# Worked Problems at the Rim of a Cupin Domain

How does a small protein hold a surface that is greasy and acidic at once? Prolines and tryptophans offer flat, water-shy patches, while glutamates beside them demand polar or positively charged partners. A side chain that satisfies one may offend the other.

The target is a cupin domain-containing protein from Oscillatoriaceae; cupins are known for their compact beta-barrel fold. The binder is a minibinder of three helices followed by strands. All structures and binding outcomes here are computed predictions, not measurements.

Target sequence: MINESRINEIKNTWVKKGFKCEVSITPPGEYWSSDGHETDEVIIPLEGELELSLRGKTFRSTIGEEIVIPAGEPHTFKSVGKVASRVYWLYGYEHE

Starting design: QIARVLEEAPRNPEEARAKLVELIKEMADNGITEVELPRGVSMEALSLFREAFYELAANPENRARFSKGYRIVQDEGGRLRVRIPPQ

The two are predicted to dock like this:
């Protein structure tokens, strides 16, 4: 209950800035990597365990944590748990 | 189409991966940034898609087009889509 309110507050802050929000899934044992994007991105973990590599540091995510990936920053996400990782994925309002 | 290759992937994983490499590149060449996945797509099929995508991203000729990665997004009905961020 309290975590949901906090998660929604964070999500709404970024949506008000024009960010889109989708639920993103990473299958167990899989990873994704990116050289970085032209806009900031935000991840809010909802379920499962993620190991993130960002700015030369590797750490495990906490459910409800606001994780900001600065524009241009290389990063990797790895689903390290037994269930798929689910996150709110907030990304720039421009596409195409 | 990518959906058909993903449905058949468990039968011929190596062939499926090779086809995905070509299809993902063709998709990007045509400016398509989103693909709906078949219902019940297997984890093996998703793994092959990922491998094919990052094979393209590792090639210097393609790196700028694929270096942003991609995401698997889920709608309210549980249907999955691949979304490739624009460059």
């Amino acid at each position: 209950m309290i975590n949901e309110s906090r998660i929604n507050e964070i999500k709404n802050t970024w949506v008000k800035k024009g960010f889109k929000c989708e639920v993103s899934i990473t299958p167990p044992g899989e990873y994704w990597s990116s050289d970085g994007h032209e806009t900031d991105e935000v991840i809010i973990p909802l379920e499962g365990e993620l190991e993130l590599s960002l700015r030369g540091k590797t750490f495990r995510s906490t459910i409800g944590e606001e994780i900001v990936i600065p524009a241009g920053e290389p990063h990797t996400f790895k689903s390290v748990g037994k269930v798929a990782s689910r996150v709110y994925w907030l990304y720039g309002y421009e596409h195409e | 189409q990518i959906a058909r290759v993903l449905e058949e992937a468990p039968r011929n994983p190596e062939e499926a991966r090779a086809k995905l490499v070509e299809l993902i590149k063709e998709m990007a060449d045509n400016g398509i940034t989103e693909v709906e996945l078949p219902r019940g797509v297997s984890m093996e099929a998703l793994s092959l898609f990922r491998e094919a995508f990052y094979e393209l991203a590792a090639n210097p000729e393609n790196r700028a087009r694929f270096s942003k990665g991609y995401r698997i997004v889920q709608d309210e009905g549980g249907r999955l889509r691949v979304r490739i961020p624009p460059q």

On the target, Pro27, Pro28, Trp32 and Trp89 supply the greasy surface, and Glu22 and Glu30 the acid. In each trial, edits are made to the best design so far, called the incumbent, and the result is compared with it.

## Helix 3 over the proline and glutamate loop

Problem, trial 1. The edit is R50S/N59D. In the starting design, Arg50 on helix 3 lies against the target's Glu30 and Tyr31, while Asn59, in a loop, has no steady target contact. What does a short side chain do at position 50?

Solution. Predicted affinity stays about level, and the incumbent is kept. Ser50 hydrogen-bonds to Glu30, and Asp59 still touches nothing steadily. The new polar contact probably makes up for the lost packing.

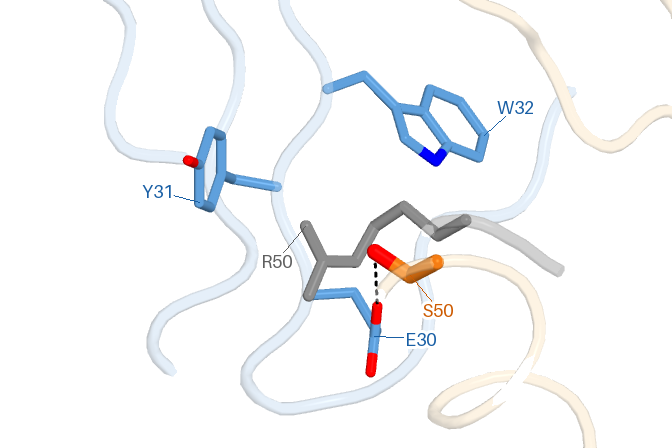
Close-up of R50S, with the old side chain gray, the new one orange and the target's Glu30, Tyr31 and Trp32 blue. Here and below, any dashes link polar atoms that lie close in one sampled model; a bond that most other predictions lack is treated as absent in the text.

Problem, trial 2. The edit is M43N/S47V, also on helix 3. Met43 rests on the target's Pro27, and Ser47 only grazes Glu30. What if the greasy residue becomes polar and the polar one greasy?

Solution. Predicted affinity rises by a large margin, and both edits are carried forward. The binder settles differently: Asn43 packs against target Lys82 and Val83 and its side chain hydrogen-bonds to the backbone of Ala84, while Val47 covers Pro28. Arg50 now reaches the backbone of Pro28. Greasy valine plausibly suits proline, but the two edits' shares cannot be separated.

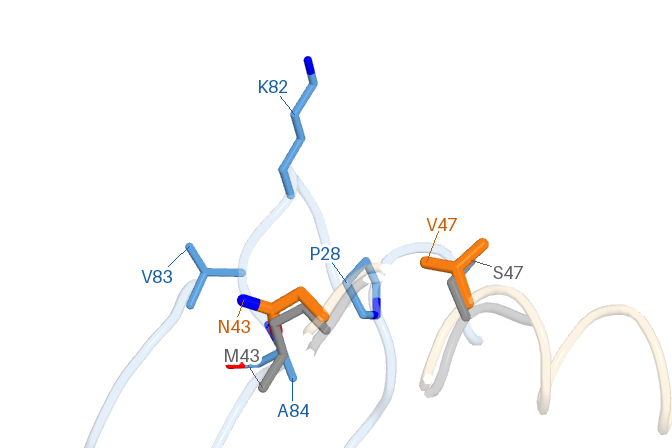
Close-up of M43N/S47V near the target's Pro28, Lys82, Val83 and Ala84, with the old binder laid onto the new pose.

Problem, trial 3. The edit is R50I/Y54N. In the incumbent, Arg50's side chain hydrogen-bonds to the backbone of target Pro28 and packs on Gly29 and Glu30; Tyr54 hydrogen-bonds to Glu30 and packs there. Can both be replaced?

Solution. The variant is predicted to bind far worse, so the incumbent stays. Ile50 lies on Pro27, Glu30 and Trp32, and Asn54 turns to Tyr31, its side chain bonding to the backbone there. Asn43 loses Val83 and Ala84. One likely cause is the loss of arginine's positive charge beside Glu30.

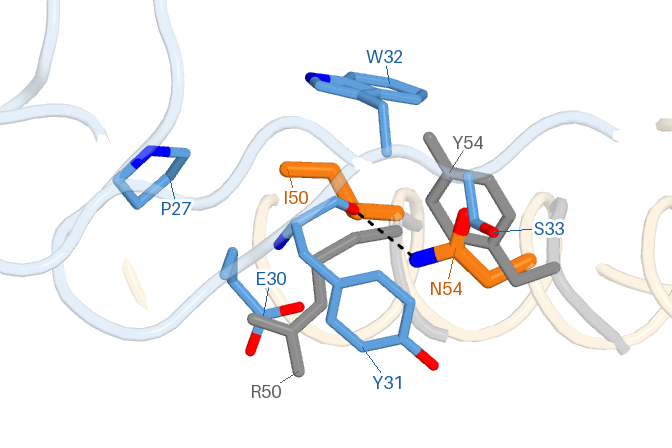
Close-up of R50I/Y54N near the target's Pro27, Glu30, Tyr31, Trp32 and Ser33, with the old binder laid onto the new pose.

## Strand 2 and the residues around it

Problem, trial 4. The edit is R71N/Q74L, on strand 2. Arg71 lies across the target's Trp32 and Trp89. Gln74 pairs backbone to backbone with Val23, and packs on Val23 and Ile25. Do these positions accept a shorter and a greasier residue?

Solution. Predicted affinity falls steeply, and the incumbent stands. The model finds no reliable placement for the variant, so there are no new contacts to read. Asparagine is smaller than arginine and probably covers the tryptophans less well, though Q74L may share the blame.

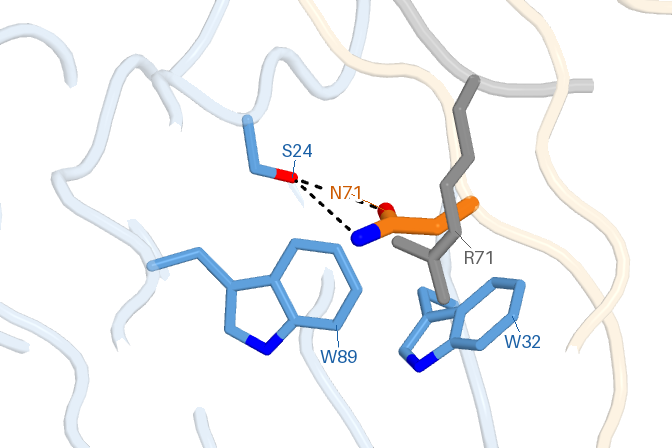
Close-up of R71N near the target's Ser24, Trp32 and Trp89.

Problem, trial 5. The edit is N43T/Y70H. Asn43 has its contacts with target Lys82, Val83 and Ala84; Tyr70, in the loop before strand 2, packs on Pro27 and Glu30 and hydrogen-bonds to Glu30. Can smaller polar or aromatic residues stand in?

Solution. There is little change in predicted affinity, and the incumbent is retained. Thr43 moves to Pro28. His70 hydrogen-bonds to Ser24, Glu41 and Trp89, and packs on Ser24, Trp32 and Trp89. Histidine, both aromatic and polar, seems to find enough new partners to offset what is lost.

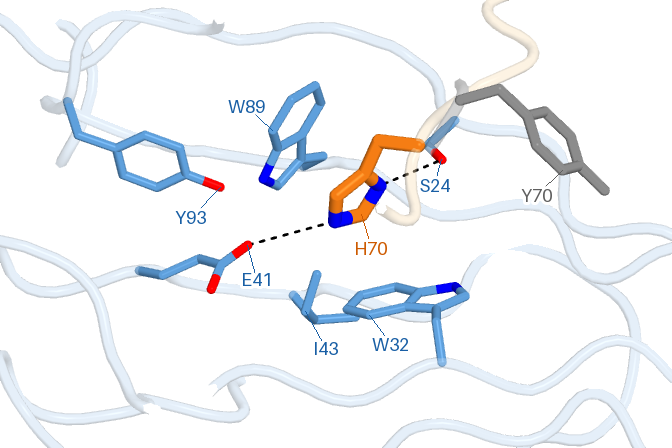
Close-up of Y70H near the target's Ser24, Trp32, Glu41, Ile43, Trp89 and Tyr93, with the old binder laid onto the new pose.

Problem, trial 6. The edit is L46I/V73N. Leu46 on helix 3 packs on the target's Pro27; Val73 on strand 2 has only faint contact with Glu22 and Val23. Would a polar residue at 73 do more?

Solution. Despite new bonds, the variant is predicted to bind much worse, and the incumbent holds. Ile46 keeps Pro27, and Asn73 hydrogen-bonds to Glu22 and to the backbone of Val23. Arg50 gains a salt bridge with Glu30 but gives up Pro28 and Gly29. These contacts do not explain so large a drop.

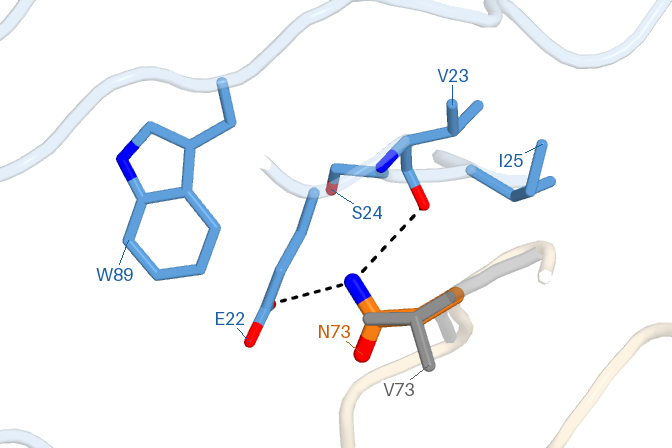
Close-up of V73N near the target's Glu22, Val23, Ser24, Ile25 and Trp89.

Problem, trial 7. The edit is N43Q/Q74A. Asn43 touches target Lys82, Val83 and the backbone of Ala84; Gln74 pairs with Val23 and packs on Val23 and Ile25. Does a longer amide work at 43, and a tiny side chain at 74?

Solution. Predicted affinity decreases greatly; nothing is carried forward. The binder shifts, leaving Gln43 with a glancing touch on Pro28. Ala74 keeps the backbone pairing but not the packing, as its small size would suggest. The trial cannot say which edit costs more.

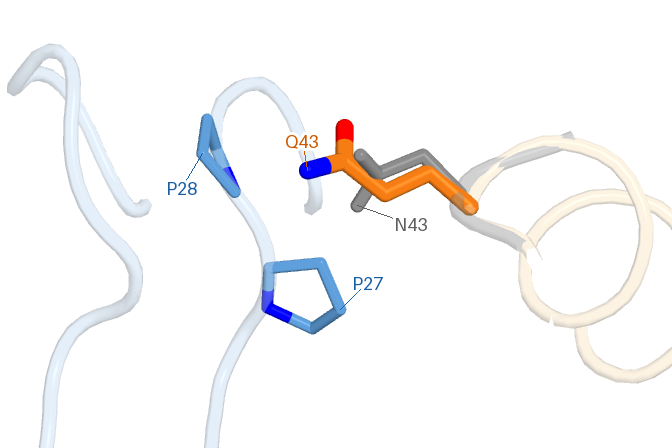
Close-up of N43Q near the target's Pro27 and Pro28, with the old binder laid onto the new pose.

Problem, trial 8. The edit is N43D/L80I. Asn43 has the same contacts as before, and Leu80 on strand 3 packs on the target's Ile25. What follows from two changes that preserve size?

Solution. The two designs are predicted to bind about equally well, so the incumbent remains. Asp43 keeps Val83 and the bond to the backbone of Ala84, though not the packing on Lys82, and Ile80 still covers Ile25. Similar size and polarity probably explain the tolerance at 43.

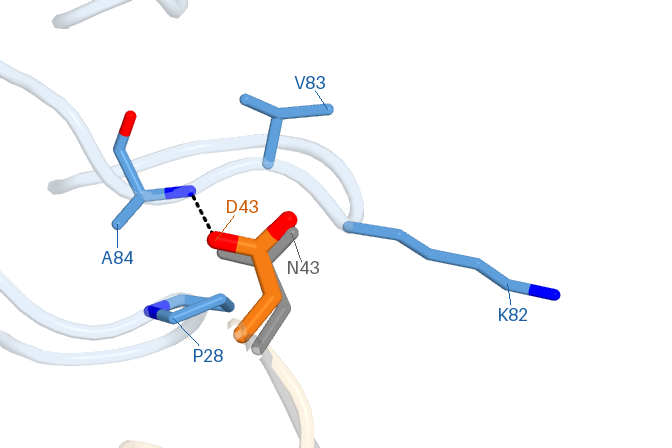
Close-up of N43D near the target's Pro28, Lys82, Val83 and Ala84.

Problem, trial 9. The edit is K68R/I72Q. Lys68, in a loop, has no steady target contact. Ile72 on strand 2 pairs backbone to backbone with the target's Ile25 and packs on Ile25 and Pro27. Can position 72 be polar?

Solution. Predicted affinity drops sharply, and the incumbent survives. No dependable placement emerges. K68R preserves charge, so the likelier fault is polar glutamine facing greasy isoleucine and proline, although the trial does not isolate it.

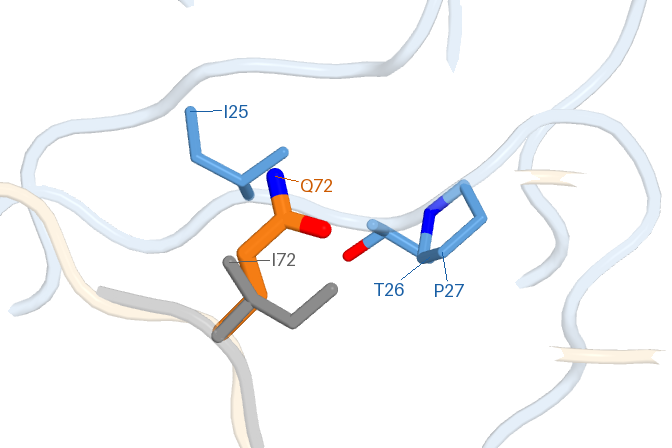
Close-up of I72Q near the target's Ile25, Thr26 and Pro27, with the variant laid onto the earlier design's pose.

Problem, trial 10. The edit is V73K/Q74L. Val73 lightly touches the target's Glu22 and Val23, and Gln74 pairs with Val23 and packs on Val23 and Ile25. Does a positive charge near Glu22 help?

Solution. The variant is predicted to bind far worse, and the incumbent is unchanged. With no trustworthy placement, the contacts offer no explanation. Opposite charge alone evidently does not rescue this pair of edits.

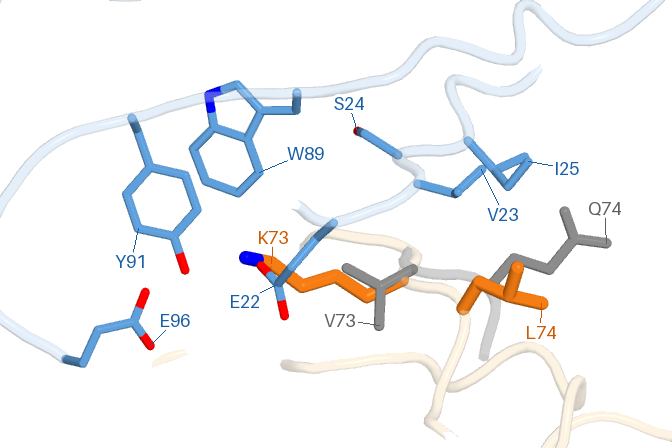
Close-up of V73K/Q74L near the target's Glu22, Val23, Ser24, Ile25, Trp89, Tyr91 and Glu96, with the variant laid onto the earlier design's pose.

## Helix 3 and strand 2 in combination

Problem, trial 11. The edit is R50F/Y54K. Arg50 holds the backbone of target Pro28 and packs on Gly29 and Glu30; Tyr54 bonds to and packs on Glu30. Can the aromatic ring and the positive charge trade places?

Solution. Predicted affinity falls by a wide margin, leaving the incumbent in place. Phe50 sits on Pro27, while Lys54 merely skims Gly29 and Glu30. Asn43 and Val47 lose their earlier contacts as the binder moves. Phenylalanine cannot supply arginine's charge, and lysine at 54 seems not to replace it.

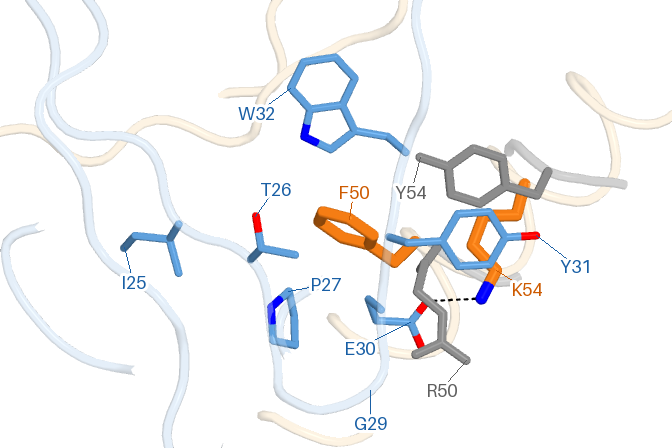
Close-up of R50F/Y54K near the target's Ile25, Thr26, Pro27, Gly29, Glu30, Tyr31 and Trp32, with the old binder laid onto the new pose.

Problem, trial 12. The edit is N43V/I72F. Asn43 bonds to the backbone of target Ala84 and packs on Lys82 and Val83; Ile72 pairs with Ile25 and packs on Ile25 and Pro27. Is greasy character enough at both?

Solution. The prediction is much weaker binding, and the incumbent stays. The variant has no confident placement. Valine's side chain cannot hydrogen-bond, and phenylalanine is bulkier than isoleucine; either could contribute.

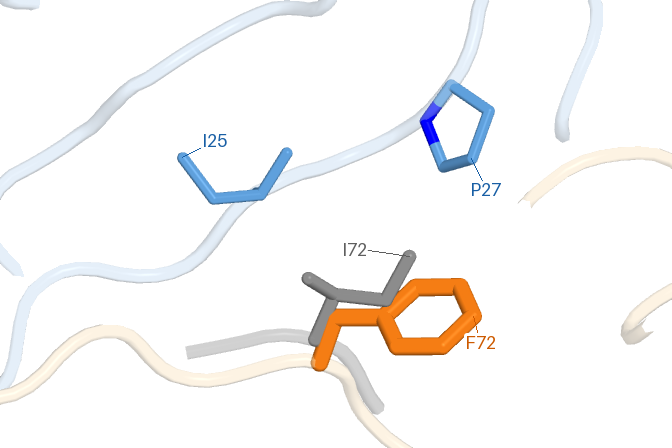
Close-up of I72F near the target's Ile25 and Pro27.

Problem, trial 13. The edit is N43L/Y70E. Asn43 has the contacts just described, and Tyr70 packs on the target's Pro27 and Glu30 and hydrogen-bonds to Glu30. What does an acid do at 70?

Solution. Predicted affinity decreases by a large amount; the incumbent is kept. Again the placement is unreliable. Glutamate near Glu30 would probably meet repulsion between like charges, but N43L also removes a polar side chain.

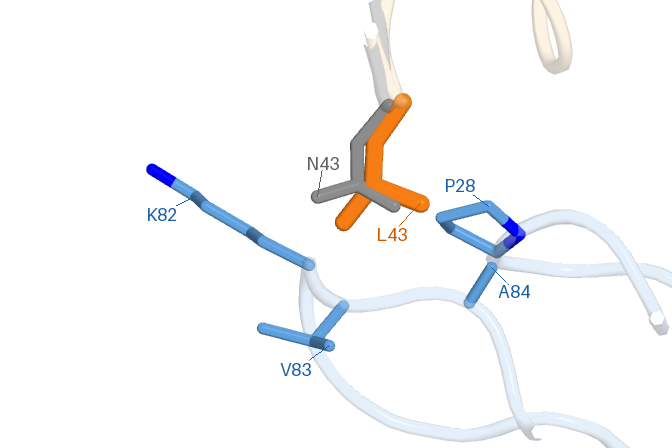
Close-up of N43L near the target's Pro28, Lys82, Val83 and Ala84, with the variant laid onto the earlier design's pose.

Problem, trial 14. The edit is Q74A/R83F. Gln74 pairs with target Val23 and packs on Val23 and Ile25; Arg83 on strand 3 forms a salt bridge with Glu22. Can both polar residues go?

Solution. The variant is predicted to bind far worse and is set aside. Ala74 now lies on Tyr88, Phe83 has no steady partner, and Leu46 loses Pro27. Uncharged phenylalanine cannot pair with Glu22, a likely part of the loss.

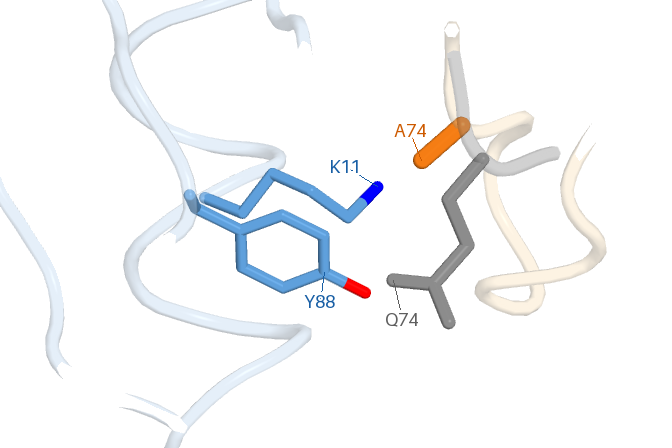
Close-up of Q74A near the target's Lys11 and Tyr88, with the old binder laid onto the new pose.

## Position 54, Arg83 and their neighbours

Problem, trial 15. The edit is V21K/Y54H. Val21 on helix 2 has no steady target contact; Tyr54 hydrogen-bonds to the target's Glu30 and packs on it. Does a smaller aromatic residue suffice?

Solution. Predicted affinity rises plainly, and both edits join the incumbent. His54 keeps the hydrogen bond and the packing, and Lys21 still touches nothing steadily. The contacts therefore do not account for the gain, nor show which edit brings it.

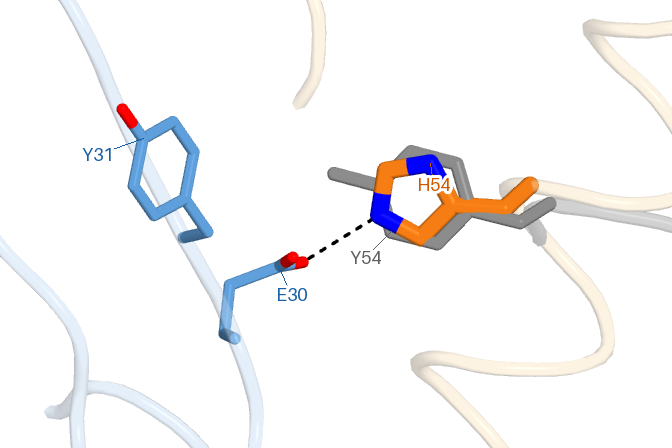
Close-up of Y54H near the target's Glu30 and Tyr31.

Problem, trial 16. The edit is H54R/R83A. His54 bonds to and packs on the target's Glu30, and Arg83 holds its salt bridge with Glu22. Can a positive charge at 54 make up for one lost at 83?

Solution. Predicted affinity falls heavily, and the incumbent remains. No firm placement is found. Alanine cannot form the salt bridge to Glu22, a probable cost, but the effect of H54R is not isolated.

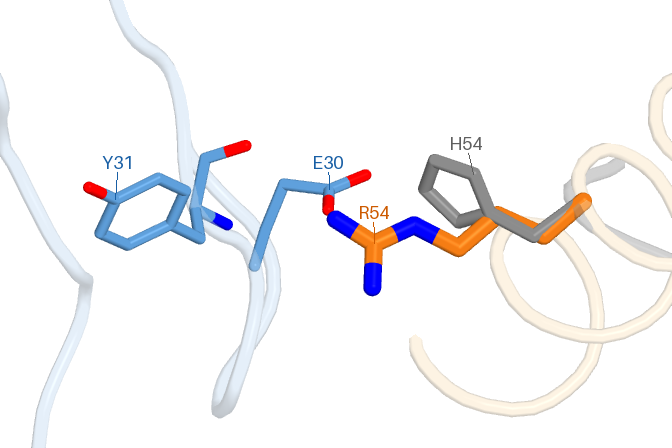
Close-up of H54R near the target's Glu30 and Tyr31, with the variant laid onto the earlier design's pose.

Problem, trial 17. The edit is R50L/V73I. Arg50 bonds to the backbone of target Pro28 and packs on Gly29 and Glu30; Val73 just brushes Glu22 and Val23. Would more greasy surface help?

Solution. The variant is predicted to bind much worse, so the incumbent holds. Leu50 packs on Pro27 and Glu30, and Ile73 on Glu22, Ser24 and Trp89, yet Asn43 loses Pro28, Val83 and Ala84. Leucine lacks the charge and hydrogen bonding of arginine, which probably matters here.

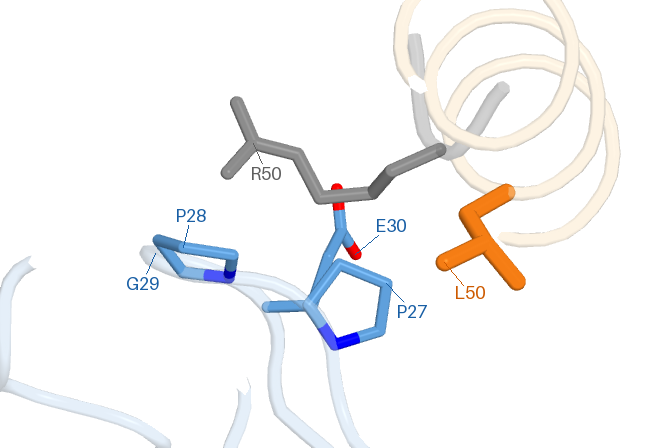
Close-up of R50L near the target's Pro27, Pro28, Gly29 and Glu30.

Problem, trial 18. The edit is N43L/R83E. Asn43 packs on target Pro28 and Val83 and bonds to the backbone of Ala84; Arg83 pairs with Glu22. What happens when that charge is reversed?

Solution. Predicted affinity drops by a large margin, and the edits are not kept. Leu43 packs on Pro28, Val83 and Ala84, but Glu83 sits near Glu22, where like charges likely repel. Arg81 picks up a salt bridge with Glu22, evidently without making good the loss.

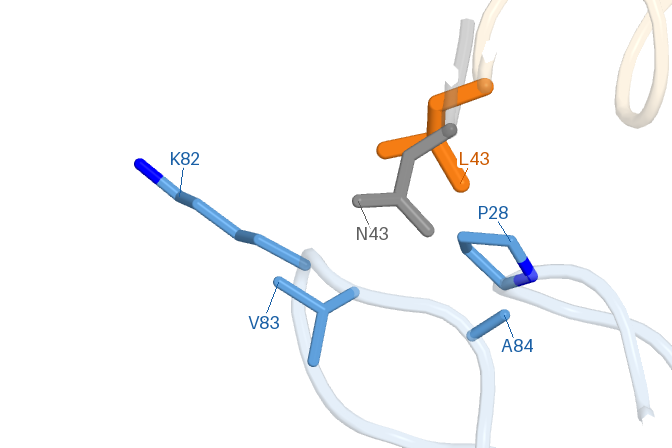
Close-up of N43L near the target's Pro28, Lys82, Val83 and Ala84.

## The whole interface

The best design overall is the incumbent from trial 15, which joins M43N/S47V to V21K/Y54H. It is predicted to bind far better than the starting design.

Final design: QIARVLEEAPRNPEEARAKLKELIKEMADNGITEVELPRGVSNEALVLFREAFHELAANPENRARFSKGYRIVQDEGGRLRVRIPPQ

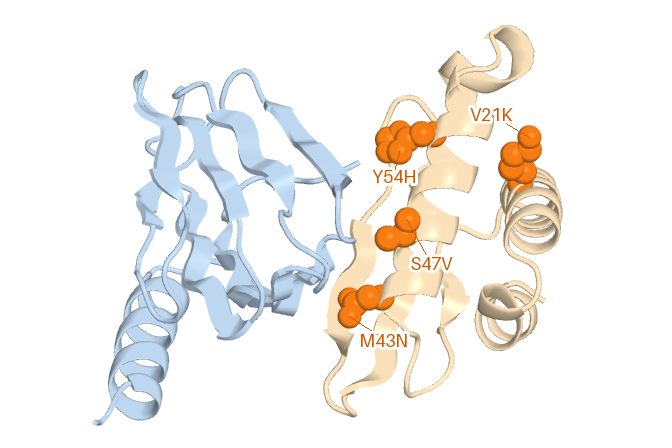
The whole final complex, target pale blue and binder pale orange, with the side chains that differ from the start as orange spheres.

What does this target want from a binder? The predictions favor a helix that matches the loop's mixed character. Position 43 wants a compact polar residue: asparagine serves best, aspartate and threonine hold level in their pairs, and glutamine, valine and leucine appear only in losing ones. Valine at 47 and leucine at 46 cover the prolines. Position 50 favors arginine; isoleucine, phenylalanine and leucine all accompany large losses, though serine holds level in the starting design. At 54, histidine or tyrosine can engage Glu30, while asparagine, lysine and arginine fall in losing pairs.

On the strand side, the predictions favor isoleucine at 72 against Ile25 and Pro27, glutamine at 74, and arginine at 83 opposite Glu22. Every replacement tried at these three positions comes with a large loss, but always beside another edit. Arginine at 71 rests on Trp89, and its one replacement fares badly in a pair. Position 70 accepts tyrosine or histidine. Position 73 makes little contact, yet no change there helps.

The thing to avoid is negative charge facing Glu22 or Glu30, and greasy residues where arginine now stands. New contacts alone are no guarantee: several variants gain them and are still predicted to bind worse.